Replacements in an antibody Fv against a Tumebacillus BsuPI domain protein

The starting design is an antibody Fv modelled against the intracellular proteinase inhibitor BsuPI domain-containing protein from Tumebacillus. The target sequence may be just one domain of that protein. Residues are numbered sequentially along each chain, without an antibody numbering scheme.

Target: MLIVRTDKPVYHRDEIVRIQLSWTNDSEVPQEVTFASAQRFDVAVERVGQVVWQWSAGKFFAQVLSTLVIQPGDSRVFKVEWDQRGFDHQLVPLGSYAIRAWIKGTSDRGGTKIELL

Starting design: VH: QVQLVQSGAEVKKPGASVKVSCKASGYTFTDHALNWVRQAPRQGLEWMGMIFPKFGYARYAQKFKDRVTMTRDTSTSTVYMELSSLRSEDTAVYYCARFDVKLYGISMKYWGQGTLVTVSS VL: DIVMTQTPLSLSVTPGQPASISCRSSESVLNEDGYTLLYWYLHKPGQPPQLLIYLVSKRASGVPDRFSGSGSGTDFTLKISRVEAEDVGVYYCMQGLDSIATFGGGTKVEIK

All structures and effects on binding here are computed, and none is measured.

The Fv sits mainly on a target loop running from A57 to V64. Target F60 lies against heavy M50 and F52 of CDR-H2 and heavy F99 and I106 of CDR-H3. Heavy F52 also covers target G58, whose backbone forms a hydrogen bond with light S99. Further along the loop, heavy Y104 meets target F61 and A62, and heavy V101 meets target Q63. On a neighbouring patch, heavy F55 rests against target Q54 and F87, while heavy Y57 spans target A57, G58, F87 and H89. The backbone of heavy A58 is hydrogen-bonded to target H89.

Each mutant is made from the running best, which at first is the starting design.

1. Swapped into the running best, heavy Y104L leaves predicted binding about the same. The tyrosine in CDR-H3 lies against target F61 and A62, and the leucine keeps both contacts while also reaching target F60. An aliphatic side chain seems to serve this nonpolar stretch about as well as the ring and its hydroxyl. The added contact brings no evident advantage, and the replacement is not kept.

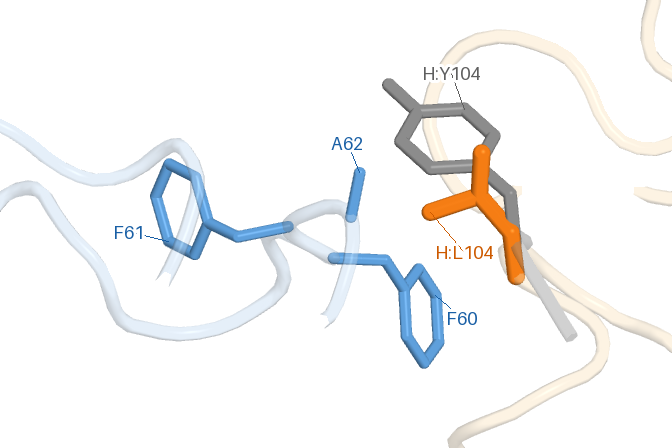
Heavy Y104L beside target F60, F61 and A62, with the old side chain in gray, the new one in orange and the target residues in blue. Only one of the repeated predictions is pictured each time, with dashes for its possible hydrogen bonds; a bond that most other predictions lack is treated as absent in the text.

2. Heavy F55N/A58S may render the binder far less potent than the running best, according to the prediction. Before the change, heavy F55 covers target Q54 and F87, and heavy A58 bonds to target H89 through its backbone. The mutant cannot be placed reliably on the target, so its contacts are unknown. A small polar amide is plausibly a poor substitute for a ring next to target F87, but the two CDR-H2 replacements are not separated here. Both are dropped.

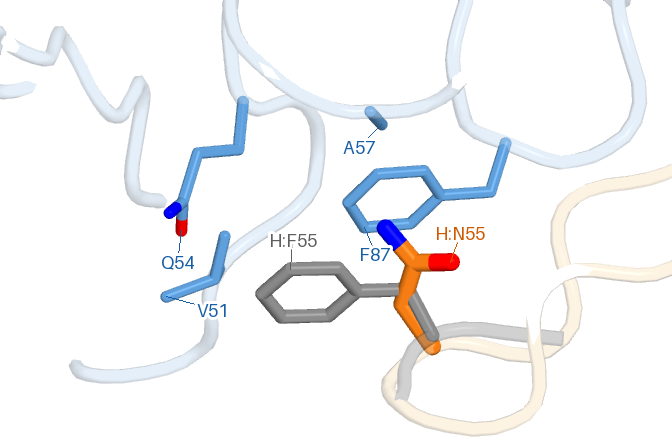
Heavy F55N, with the mutant laid onto the earlier design's pose, near target V51, Q54, A57 and F87.

3. If I had to sum up the prediction for heavy F52Y/R59I in a word, it'd be worse, and by a wide margin. In CDR-H2, heavy F52 lies over target G58 and F60, whereas heavy R59 only grazes target H89. No trustworthy arrangement emerges for the mutant. The added hydroxyl may be hard to accommodate against the target loop, or exchanging a charged arginine for a branched hydrophobe may unsettle CDR-H2. Neither replacement can be blamed alone, and neither is kept.

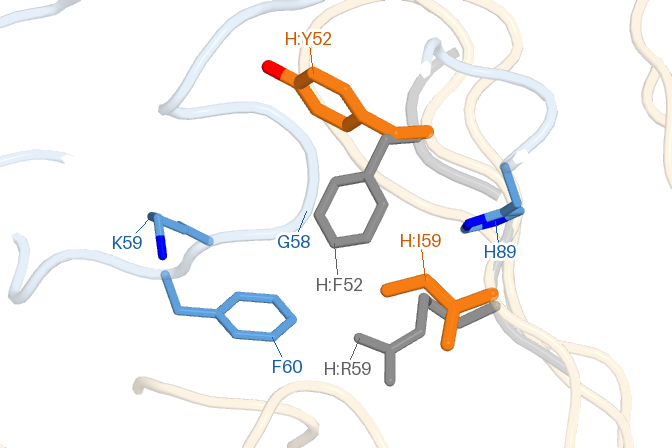
Heavy F52Y/R59I with target G58, K59, F60 and H89.

4. It is through heavy V101E/light Y35P that the binder is modified, and its predicted affinity falls steeply. Heavy V101 rests on target Q63 beforehand, and light Y35 in CDR-L1 just brushes target A62. Afterwards, the position of the Fv is uncertain. A carboxylate may be costly to bury where the valine sits, and proline could distort the light loop by restricting its backbone. Either or both could be responsible, and the starting design stays.

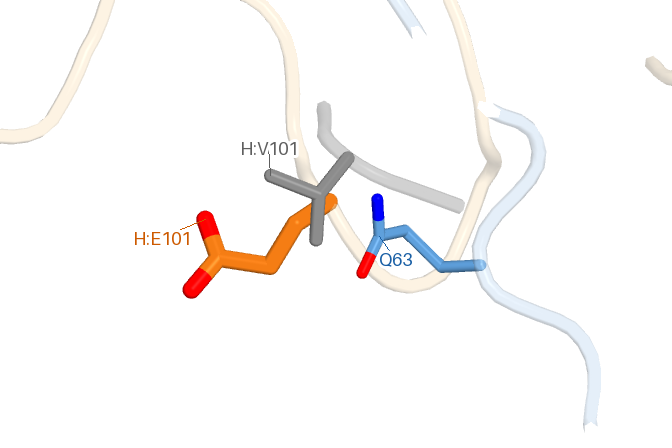
Heavy V101E next to target Q63.

5. The computed verdict on heavy F99T/I106F is improved binding. Both CDR-H3 positions touch target F60 before and after, so the partner stays the same while the shapes around it change. In effect, the aromatic ring moves from heavy position 99 to 106 and leaves a smaller threonine behind. This may give target F60 a better-fitting pocket, though the gain can only be assigned to the pair. The double mutant becomes the running best.

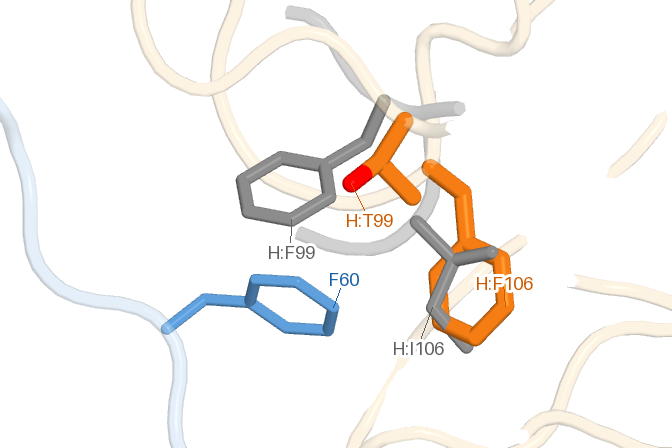
Heavy F99T/I106F around target F60.

6. Against the target, the heavy F52T form is predicted to perform far worse than the running best. The phenylalanine covers target G58 and F60, and with threonine there is no dependable model of the complex. Glycine leaves its backbone open to a flat ring, and a short, branched, polar side chain probably cannot cover that surface while also reaching target F60. Heavy F52 stays.

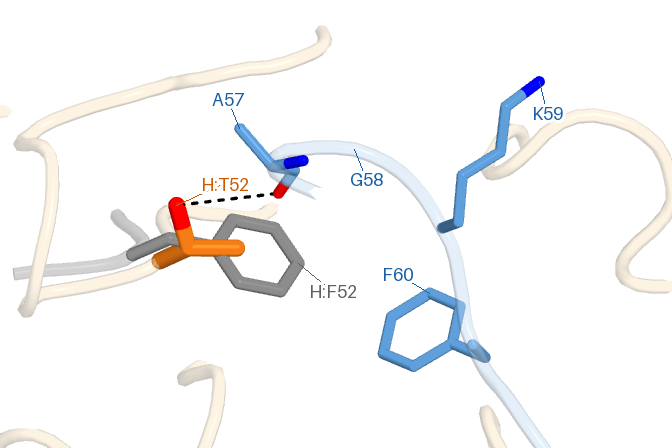
Heavy F52T facing target A57, G58, K59 and F60.

7. Introduced into the running best, light G96L boosts predicted binding. The glycine in CDR-L3 has no lasting contact with the target, whereas the leucine reaches target F60. Elsewhere, heavy V101 gains contact with target F60 and heavy F106 with target F61, while heavy Y104 lets go of target F61 and A62. The likely benefit is that leucine fills an open side of the hydrophobic pocket around target F60. Light G96L is carried forward along with heavy F99T/I106F.

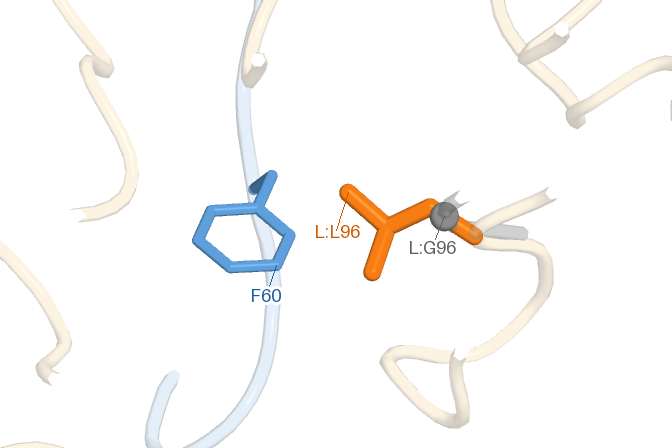
Light G96L beside target F60.

8. Heavy F106E is expected to make the binder less potent than the running best. The phenylalanine lies against target F60, F61 and A62, but the glutamate makes no consistent contact. Heavy Y104 returns to target F61 and A62 and forms a hydrogen bond to the backbone of target F60, apparently without making up the loss. These nonpolar target side chains offer a carboxylate no partner, which probably explains the preference for the ring. Heavy F106 is retained.

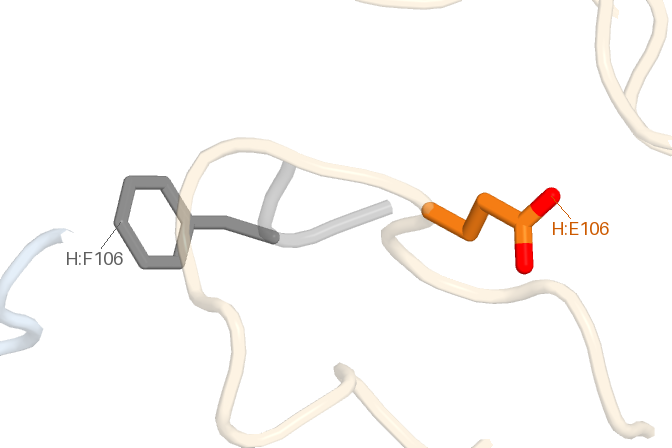
Heavy F106E, with the old binder laid onto the new pose and no target residue close enough to be drawn.

9. Summed up in a word, heavy K102T is worse in predicted binding, and greatly so. Both lysine and threonine at this CDR-H3 position only skim target Q63, so the direct contacts do not explain the drop. Elsewhere, light L96 loses target F60, while heavy V101 picks up target Q63 and heavy L103 picks up target V64. The branched threonine may shift CDR-H3 and loosen the pocket indirectly. The replacement is discarded.

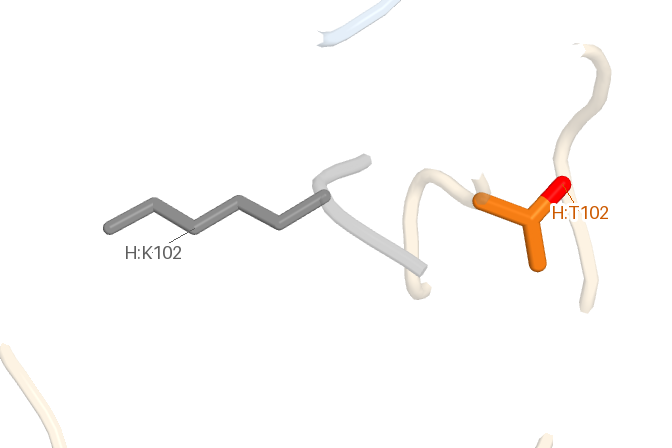
Heavy K102T, with the old binder overlaid on the new pose and no target residue within drawing range.

10. The binder is modified through heavy F55L, and its modelled affinity falls sharply. Leucine touches target Q54 and F87 just as phenylalanine does, so the contacts alone do not account for the result. One possibility is that the broad, flat ring fits against the glutamine amide and the target's aromatic ring in a way that leucine cannot. Being hydrophobic does not appear to be enough here, and heavy F55 remains.

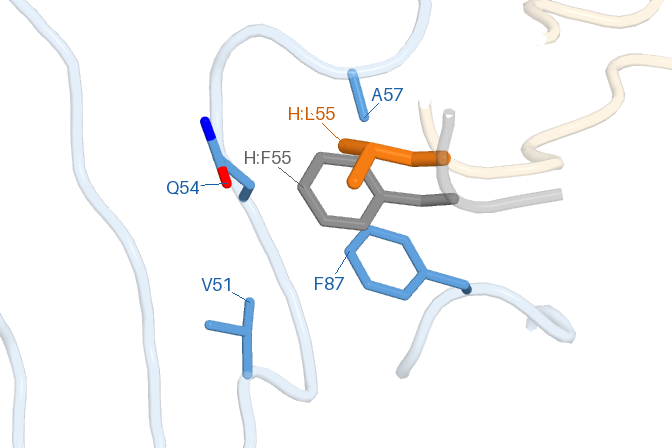
Heavy F55L among target V51, Q54, A57 and F87.

11. The verdict on heavy F52M is greatly reduced binding in the prediction. Methionine keeps the contacts with target G58 and F60 and adds target K59, but nearby heavy M50 loses touch with target F60. A flexible chain can reach the same residues, yet it may not provide the firm, flat wall that phenylalanine gives the pocket. The running best is unchanged.

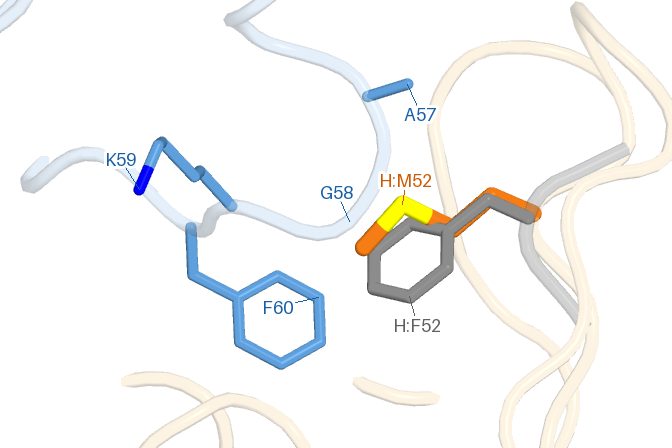
Heavy F52M alongside target A57, G58, K59 and F60.

12. Against the target, the heavy Y57I form is computed to perform worse than the running best. The tyrosine in CDR-H2 bridges target A57 and G58 on one loop and target F87 and H89 on another. Isoleucine holds on to target A57 alone. New contacts of heavy F55 with target A57 and light D33 with target A38 do not compensate. The shorter side chain probably cannot span both loops, and the tyrosine is kept.

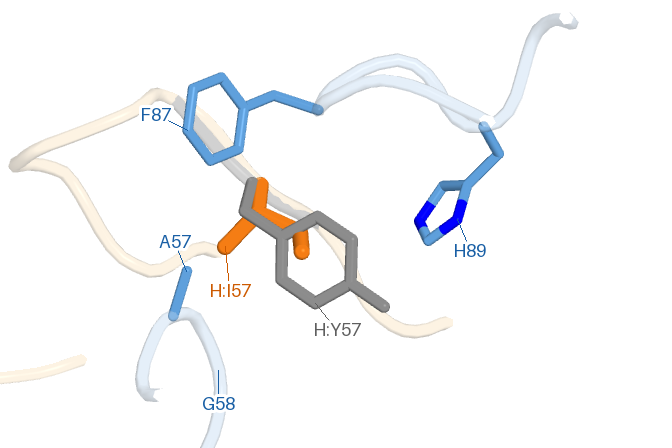
Heavy Y57I with target A57, G58, F87 and H89.

13. Swapped into the running best, heavy H32D strengthens predicted binding. Neither histidine nor aspartate at this CDR-H1 position holds a contact with the target, so the effect appears indirect. Light D33 now rests against target A38 and forms a hydrogen bond to the backbone of target A62. Heavy V101 gains target Q63, while heavy A33 loses a contact with target F60. The change in size or charge may adjust how the Fv sits, but the contacts do not show how. Heavy H32D joins the running best.

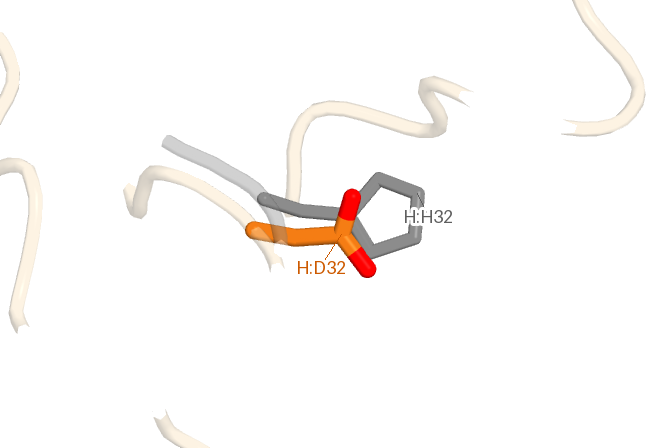
Heavy H32D, with no target residue near enough to be drawn.

14. Light N31F is predicted to leave the binder about as potent as the running best. The asparagine in CDR-L1 hardly reaches target F60, whereas the phenylalanine settles against it. Light E32 gains contact with target A62, including a hydrogen bond to its backbone. Light D33 gives up its own bond to that backbone and its contact with target A38, and meets target V64 instead. The gains and losses may roughly cancel, and the replacement is not carried forward.

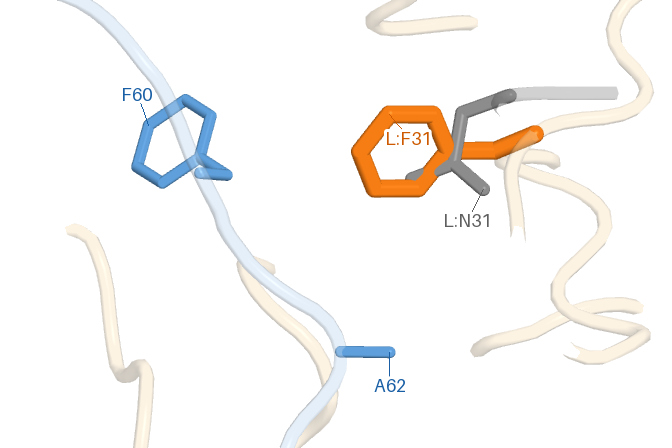
Light N31F near target F60 and A62.

15. If I had to give light S99R one word, it'd be worse, with a large predicted loss. The serine in CDR-L3 forms a hydrogen bond to the backbone of target G58 and lies against target F60. With arginine, the Fv finds no convincing placement. A small hydroxyl suits such a close approach to the backbone, and a long, charged side chain probably crowds it, perhaps with some repulsion from target K59. Light S99 stays.

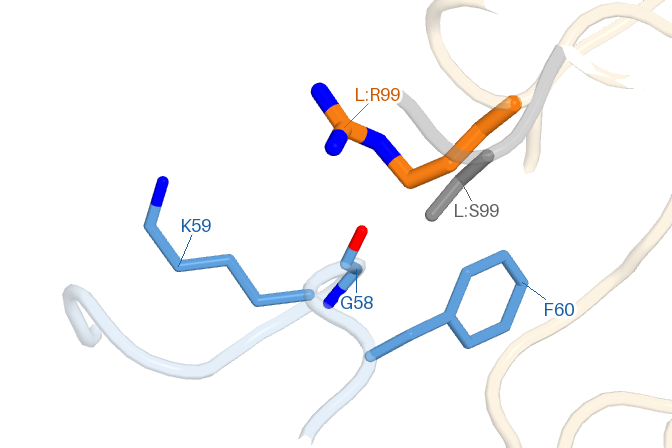
Light S99R next to target G58, K59 and F60.

16. With heavy V101Y as the modification, the binder's computed affinity falls a long way. The valine in CDR-H3 touches both target F60 and Q63, and the tyrosine keeps only the former. That loss alone may not explain so large a drop. The bulky ring could also fit poorly in a space suited to a compact side chain. The valine is retained.

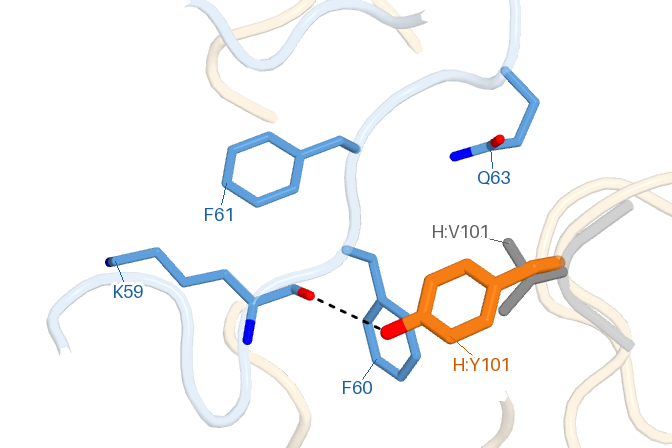
Heavy V101Y with target K59, F60, F61 and Q63.

17. The predicted verdict on heavy F52L is much weaker binding. Phenylalanine covers target G58 and F60, while the leucine mutant has no reliable placement from which to read contacts. Leucine preserves the hydrophobic character but lacks the flat ring. Together with threonine and methionine at this position, and less directly the tyrosine double mutant, it suggests that the site favors the particular shape of an unsubstituted phenyl ring. The replacement is not kept.

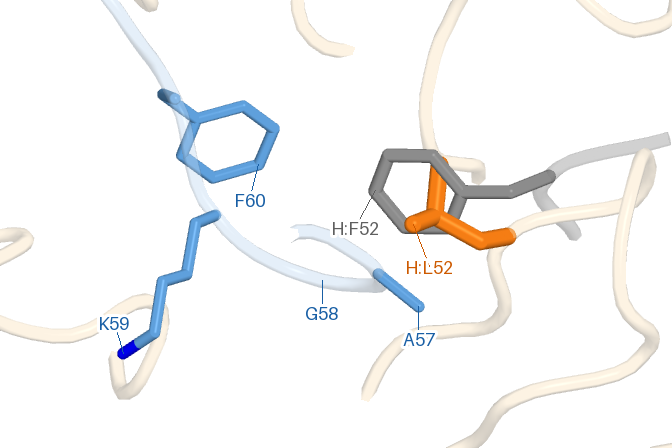
Heavy F52L opposite target A57, G58, K59 and F60.

The overall best is mutant 13, which carries heavy H32D/F99T/I106F and light G96L. It is predicted to bind far better than the starting design, and its interface is modelled with confidence.

Final design: VH: QVQLVQSGAEVKKPGASVKVSCKASGYTFTDDALNWVRQAPRQGLEWMGMIFPKFGYARYAQKFKDRVTMTRDTSTSTVYMELSSLRSEDTAVYYCARTDVKLYGFSMKYWGQGTLVTVSS VL: DIVMTQTPLSLSVTPGQPASISCRSSESVLNEDGYTLLYWYLHKPGQPPQLLIYLVSKRASGVPDRFSGSGSGTDFTLKISRVEAEDVGVYYCMQLLDSIATFGGGTKVEIK

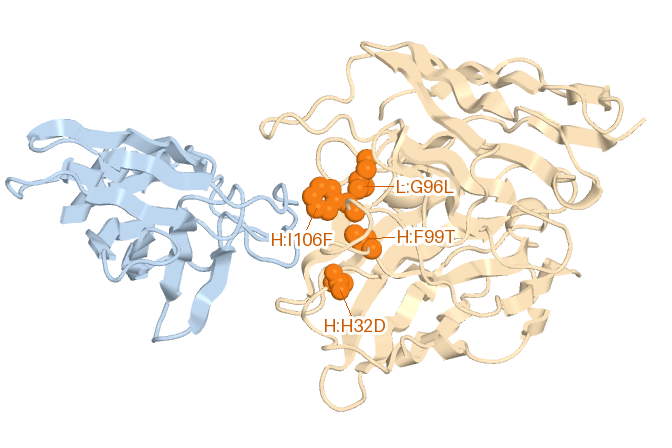
The whole final complex, with the target in pale blue, the binder in pale orange and the side chains that differ from the start as orange spheres.

The predictions favor, above all, a close-fitting and mostly hydrophobic pocket around target F60. In the final design it is lined by heavy M50, F52, T99, V101 and F106 and light L96 and S99. The preferred side chains are phenylalanine at heavy 52, threonine and phenylalanine as a pair at heavy 99 and 106, a compact valine at heavy 101, and leucine to fill the space at light 96. A small serine at light 99 adds a hydrogen bond to the backbone of target G58.

They also favor aromatic rings on the patch around target F87, with heavy F55 extending to target V51 and Q54, and heavy Y57 bridging to target A57, G58 and H89. At the edges, the backbone of heavy A58 bonds to target H89, and light D33 and Y35 meet target A62. Aspartate at heavy 32 and lysine at heavy 102 are preferred despite little or no direct contact, while heavy 104 tolerates leucine and light 31 tolerates phenylalanine.

The predictions argue against trading the rings at heavy 52, 55 and 57 for nonaromatic side chains, even hydrophobic ones. They also disfavor a carboxylate at heavy 106 and a bulky replacement at heavy 101 or light 99. Keeping or adding contacts does not by itself improve a design, and what this target appears to reward is a side chain shaped to fit its site.